# Designing a minibinder for the copper resistance protein CopC

The binder covers a patch of Neokomagataea CopC made of a short helix, neighbouring strands and their loops, where hydrophobic side chains lie among polar and charged ones.

Target sequence: MRTKIAILAASFVALSAAPSVQAHAKLLTETPAINASGTAPAQITLNFSEKLVPAFSRVMLKMVSMPGMDMPTPQDVTVKSSVSADGKSLVAVPAEALDAGKYVVEYRAVSVDTHTVKGTYMFTVQ

Starting minibinder, 64 residues: GIEVFEDDEDIQDLVDKYEDELEYVEDYRFPNSEYRIHATADTEEGILVLFKNKDGKALALLIR

Structure prediction before any mutation:
Amino acid sequence: MRTKIAILAASFVALSAAPSVQAHAKLLTETPAINASGTAPAQITLNFSEKLVPAFSRVMLKMVSMPGMDMPTPQDVTVKSSVSADGKSLVAVPAEALDAGKYVVEYRAVSVDTHTVKGTYMFTVQ
Amino acid sequence: GIEVFEDDEDIQDLVDKYEDELEYVEDYRFPNSEYRIHATADTEEGILVLFKNKDGKALALLIR
């Protein structure tokens, strides 16, 4: 009896310690990559370390410049954002093919476990 | 009354509409419950409460 209780207590303590060292949702990879320059992507994909809540997570896209011209204010680009079937990727599909220019990706990712993670980064379409 | 929203598109519209008014719950150590409070907002239409669970499902209540 005491041996089984001790094993359960040790297991409970180990489980309690493990959650305290786990990180929040982190952006692991993105396509196009941060500061990449290349051909127009068909979609933007952000891969995270944790499962996301689809209803609270999304990607927005803005154009900040065209060849030879910076825009006075960032211009919204219509995208449809969704979460992948495994729950760990945000995907944004532009309504129309992206023109040459510099773009800002803005994202909000809400994990099932913890906090909202927000971020921005840029890429260029040649 | 209480309006209940279970459709992800409806919930995302609410989140986007009230994004600047949301107050987030930052305790990632919520106990083993089906749903946890994610955020609340005091809006002109009532109190909005956002819930999530371990499976990635969401629920929203608008309490007038």

All structures and outcomes here come from computation, not from experiment. Each round makes two replacements in the working design, the best binder so far, and they carry forward only if the variant ranks higher.

## Round 1

Problem: What follows from Q12I in helix 1 and G56M in strand 4?

Solution: Predicted affinity falls. Ile12 touches target Ala55 but cannot make glutamine's hydrogen bonds to the backbone of target Pro54 and Ser57. Met56 adds contacts around target Leu52 and Val112, while the binder shifts. Lost hydrogen bonds may outweigh the added packing.

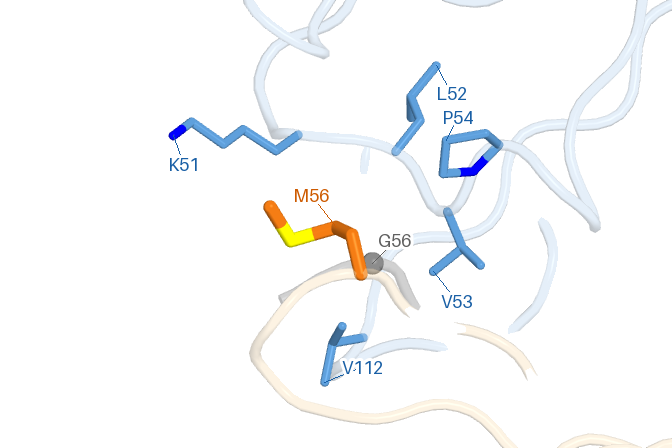
G56M near target Lys51, Leu52, Val53 and Val112, with the old side chain gray, the new one orange and target residues blue. Dashes in these pictures mark polar contacts in a single prediction; the text follows the consensus of the predictions, so the two can differ.

## Round 2

Problem: How does the design fare with L50N in strand 3 and K54Q in a loop?

Solution: It ranks far lower, and no reliable complex is predicted. Leu50 rests against target Phe56 in the working design, whereas binder Lys54 is peripheral, so losing that hydrophobic contact is the likelier cause.

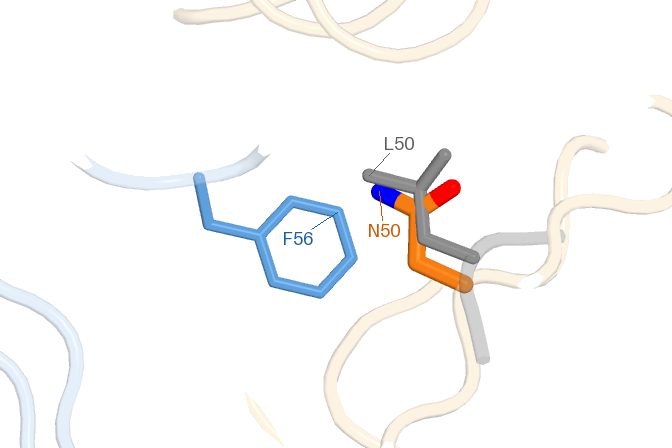
L50N beside target Phe56.

## Round 3

Problem: What do Q12R and D16F, both in helix 1, do together?

Solution: Predicted affinity holds steady. Arg12 keeps the hydrogen bonds to the target backbone. Phe16 trades salt bridges with target Arg58 and Arg108 for packing against target Phe56 and Arg58. Gains and losses may cancel, and neither replacement is kept.

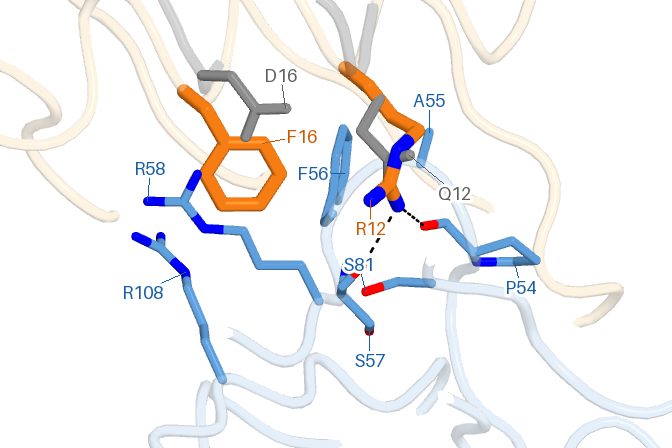
Q12R and D16F with target Pro54, Phe56, Ser57, Arg58 and Arg108.

## Round 4

Problem: Helix 1 receives D8I and E19Q. What happens?

Solution: The variant is predicted to bind more weakly. Ile8 adds contact with target Pro54, but Gln19 offers only a hydrogen bond to target Arg108, where glutamate forms salt bridges with both Arg108 and Lys118. The missing charge plausibly explains the decline.

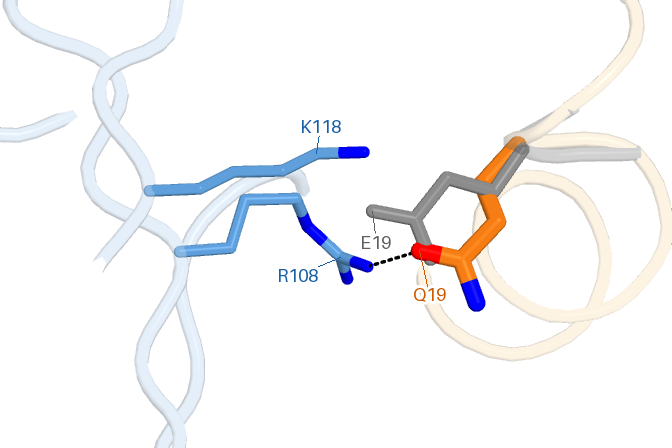
E19Q near target Arg108 and Lys118, with the old binder overlaid on the new pose.

## Round 5

Problem: What is the effect of Q12N in helix 1 with K52H in strand 3?

Solution: The modelled interface improves, and both replacements enter the working design. Asn12 hydrogen bonds to the backbone of target Ala55 and Ser57. His52 keeps lysine's contact with target Val53, adds packing against Phe56, Val112 and Thr114, and hydrogen bonds to Thr114. In the shifted pose, binder Arg36 and His38 also engage that threonine. The ring may fit this spot better, though its effect is not isolated.

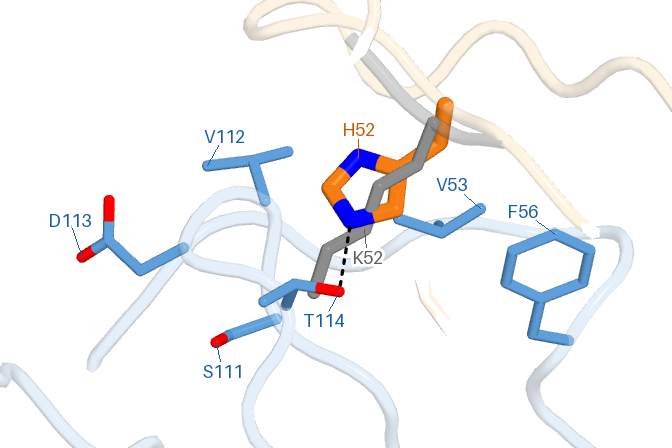
K52H among target Val53, Phe56, Val112 and Thr114, with the old binder overlaid on the new pose.

## Round 6

Problem: How do N12T in helix 1 and D55L in a loop affect the design?

Solution: It ranks about the same, so neither is kept. Thr12 retains the hydrogen bond to target Ala55 but not Ser57, and Leu55 loses a backbone hydrogen bond to target Lys51. These particular bonds seem dispensable.

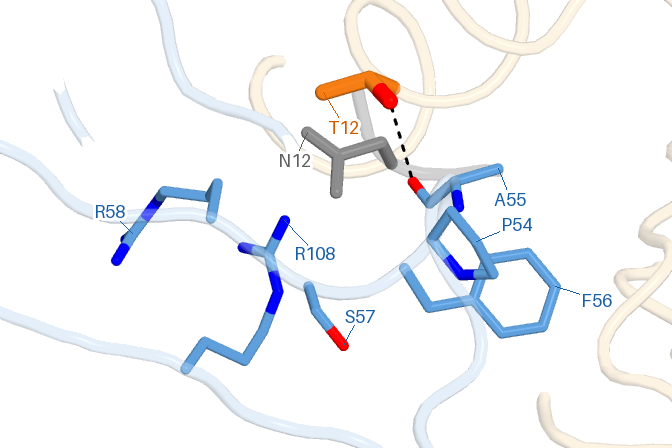
N12T beside target Pro54 through Arg58.

## Round 7

Problem: What comes of D27E in a loop and R36N in strand 2?

Solution: The pair is predicted to diminish binding. Arg36 lies against target Asp113 and Thr114, whereas the shorter, neutral Asn36 makes no lasting contact. Binder Asp27 hardly reaches the target to begin with, which points to position 36.

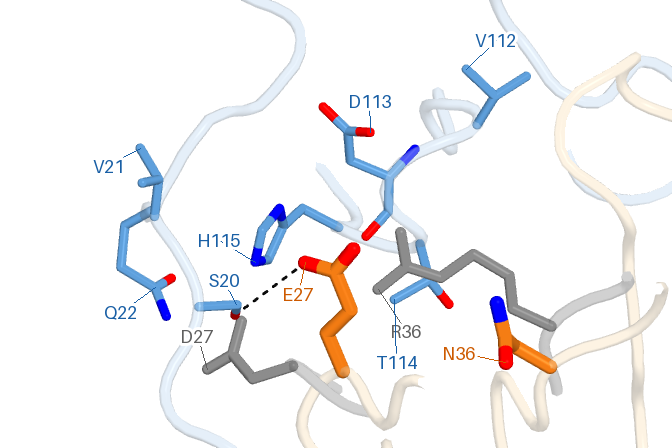
D27E and R36N with target Ser20, Gln22, Asp113 and Thr114.

## Round 8

Problem: Strands 3 and 4 receive F51L and G56F. How does the variant compare?

Solution: It ranks lower. Binder position 51 stays marginal. The new ring at binder position 56 meets target Lys51, Leu52, Val53 and Val112, but the pose moves, and binder His38 and His52 lose hydrogen bonds to target Thr114. As in round 1, bulk in place of this glycine may displace the binder.

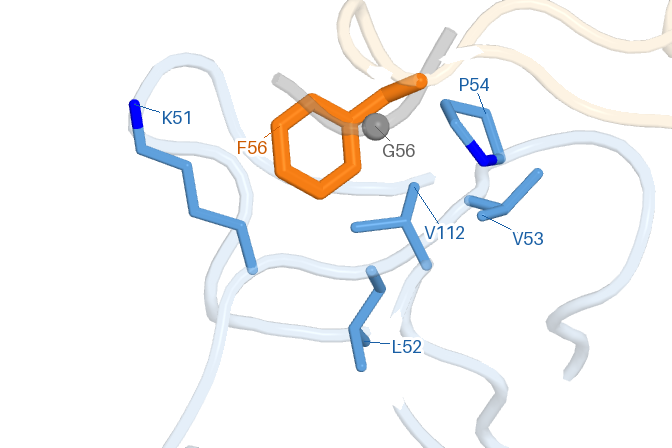
G56F against target Lys51, Leu52, Val53 and Val112.

## Round 9

Problem: What do the loop replacements Y24E and K54E do?

Solution: Predicted affinity rises, and both carry forward. Glu24 hydrogen bonds to target Thr116, which tyrosine only grazes. Glu54 merely brushes target Lys51 and Val112. Added negative charge may also suit this lysine- and arginine-rich surface, but neither replacement can be credited alone.

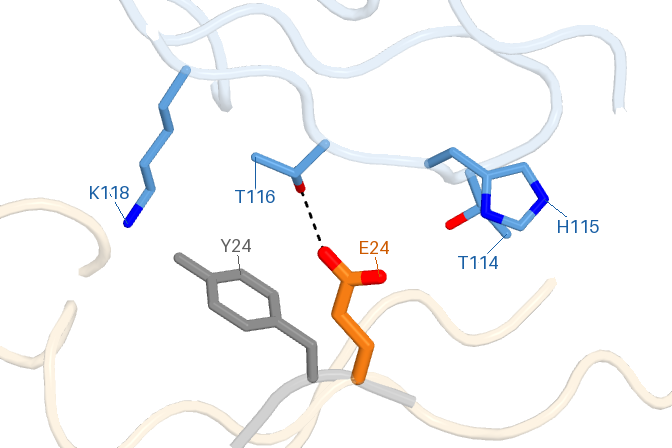
Y24E near target Thr116 and Lys118.

## Round 10

Problem: What happens with I11M in helix 1 and L50S in strand 3?

Solution: The variant ranks far lower, with no dependable binding pose. In the working design, Ile11 contacts target Ala55 and Phe56, and Leu50 meets the same phenylalanine. A polar residue at 50 echoes round 2, suggesting that this ring needs hydrophobic cover, although Met11 may contribute.

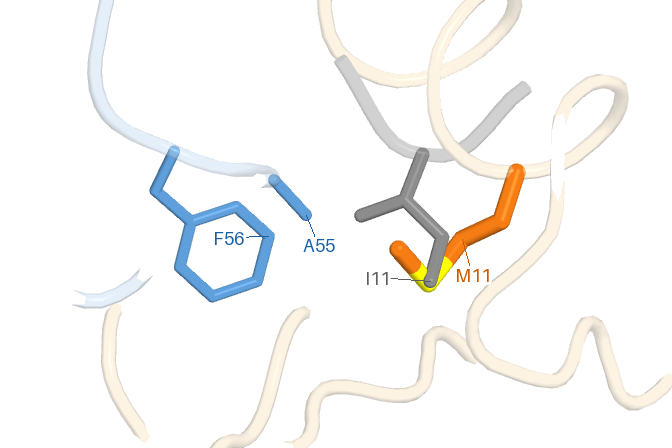
I11M beside target Ala55 and Phe56.

## Round 11

Problem: How does the design respond to R36K in strand 2 and D55E in a loop?

Solution: Predicted binding is essentially unchanged, and the working design stays. Lys36 exchanges arginine's contacts with target Asp113 and Thr114 for a hydrogen bond to the backbone of Val112. Binder position 55 remains peripheral. Preserving both charges may be enough.

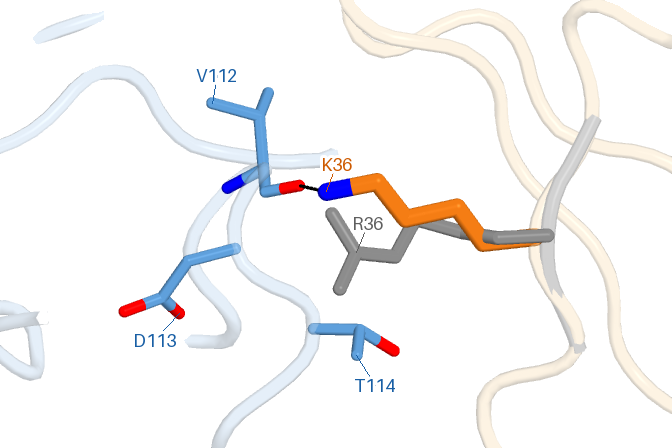
R36K near target Val112, Asp113 and Thr114.

## Round 12

Problem: What follows from D8S in helix 1 and R36D in strand 2?

Solution: The modelled interface deteriorates sharply. Ser8 still touches target Ala55, but Asp36 loses hold of the target, and binder His38 and His52 lose hydrogen bonds to target Thr114. Repulsion between Asp36 and target Asp113 is a plausible cause.

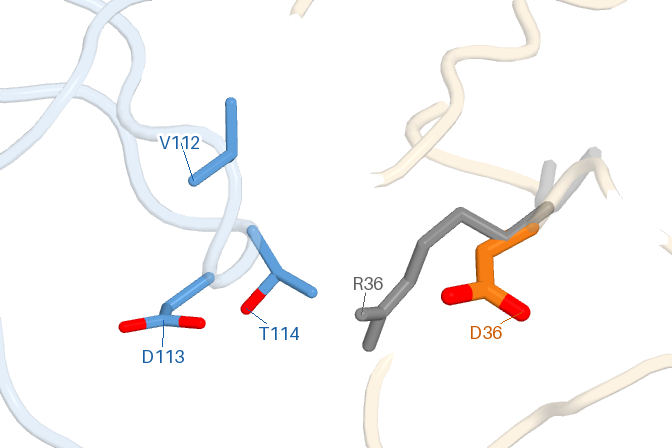
R36D with target Val112, Asp113 and Thr114.

## Round 13

Problem: Where do N12S in helix 1 and H38F in strand 2 leave the design?

Solution: It is predicted to bind much more weakly. Ser12 loses asparagine's hydrogen bonds to the target backbone. Phe38 still meets target Phe56 and Val110, but its ring cannot hydrogen bond to Thr114. Either polar loss could matter.

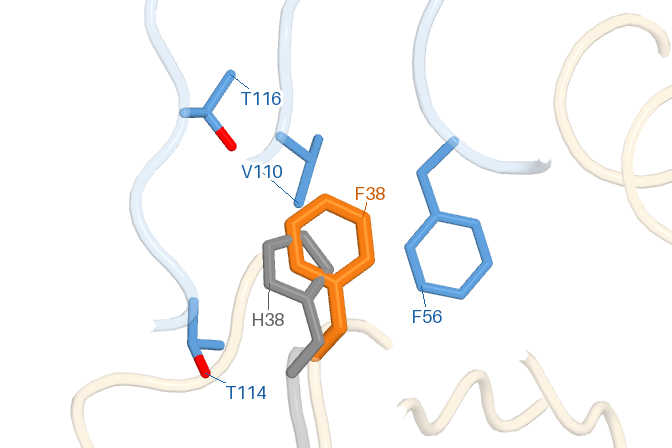
H38F among target Phe56, Val110 and Thr114.

## Round 14

Problem: What is the result of D8E in helix 1 with F51L in strand 3?

Solution: The ranking is about level, and neither is kept. Glu8 touches target Ala55 as aspartate does, and binder position 51 still only skims target Phe56. This tolerance of F51L suggests that G56F drives the decline in round 8.

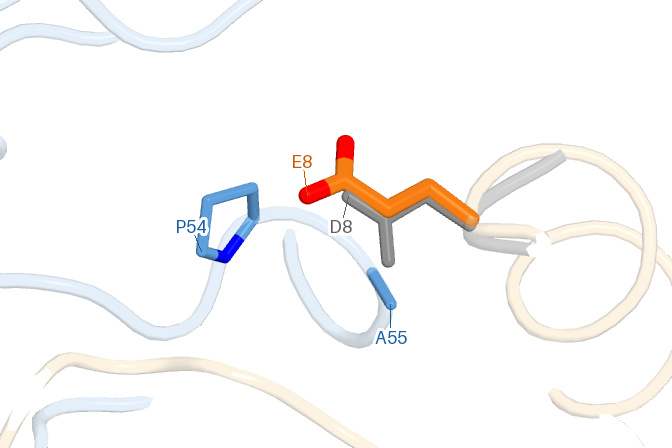
D8E near target Pro54 and Ala55, with the old binder overlaid on the new pose.

## Round 15

Problem: Strands 2 and 3 receive R36E and H52F. What happens?

Solution: Predicted affinity falls steeply. Glu36 has no stable contact and, like aspartate, may be repelled by target Asp113. Phe52 keeps much of histidine's packing but loses contact with target Phe56 and the hydrogen bond to Thr114. Both replacements may contribute.

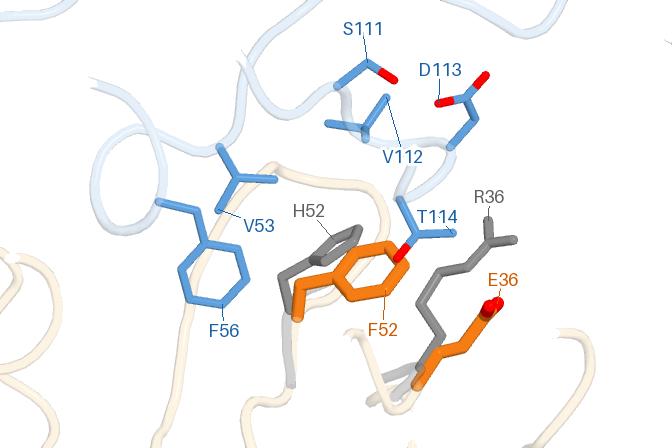
H52F and R36E with target Val53, Phe56, Asp113 and Thr114.

## Round 16

Problem: What do D16H in helix 1 and I37L in strand 2 do?

Solution: They are predicted to boost binding, and both are kept. His16 gives up salt bridges with target Arg58 and Arg108 to lie against Arg58 and Met60, while binder Asn12 gains hydrogen bonds to target Pro54 and Arg58. Binder position 37 scarcely meets the target in either form, so His16 is the likelier contributor.

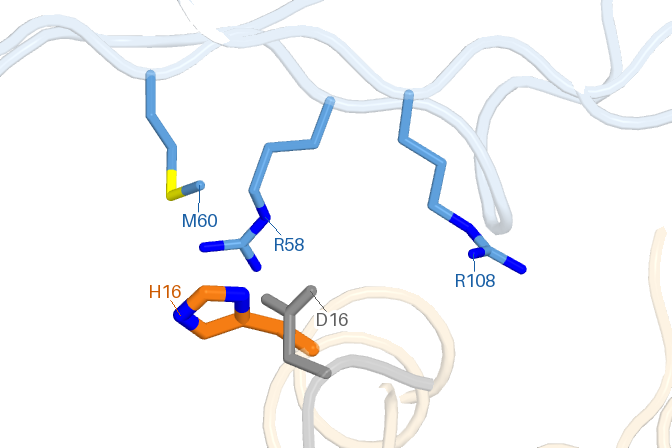
D16H near target Arg58, Met60 and Arg108.

## What this target wants

The best design carries Q12N, D16H, Y24E, I37L, K52H and K54E. It ranks far higher than the start, and its interface is predicted with confidence.

Final sequence: GIEVFEDDEDINDLVHKYEDELEEVEDYRFPNSEYRLHATADTEEGILVLFHNEDGKALALLIR

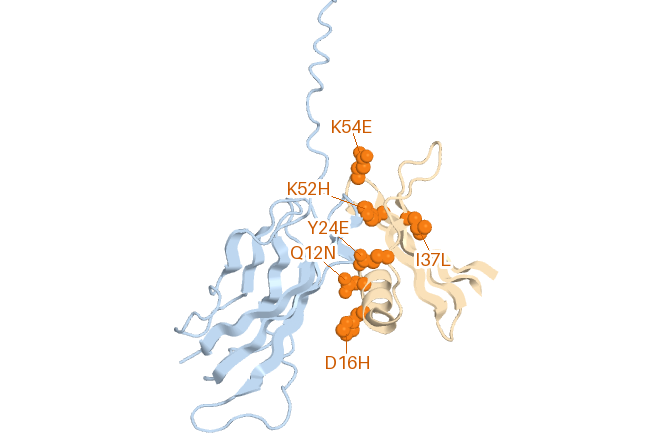
The final complex, with the target pale blue, the binder pale orange and side chains that differ from the start as orange spheres.

The predictions favor hydrophobic cover for target Phe56, supplied by binder Ile11, Val15, Leu50 and Ala58. Beside it, histidines at binder positions 38 and 52 combine ring packing with hydrogen bonds to target Thr114, and arginine or lysine at 36 suits the neighbourhood of target Asp113.

They also favor glutamates at binder positions 19 and 24, facing target Arg108, Thr116 and Lys118. Binder position 12 does best with a side chain that hydrogen bonds to the target backbone, and 16 accommodates a histidine against target Arg58 and Met60.

Because replacements come in pairs, what to avoid in the binder is inferred: polar residues at 50, acidic ones at 36, bulk at 56, loss of charge at 19, and phenylalanine at 38 or 52.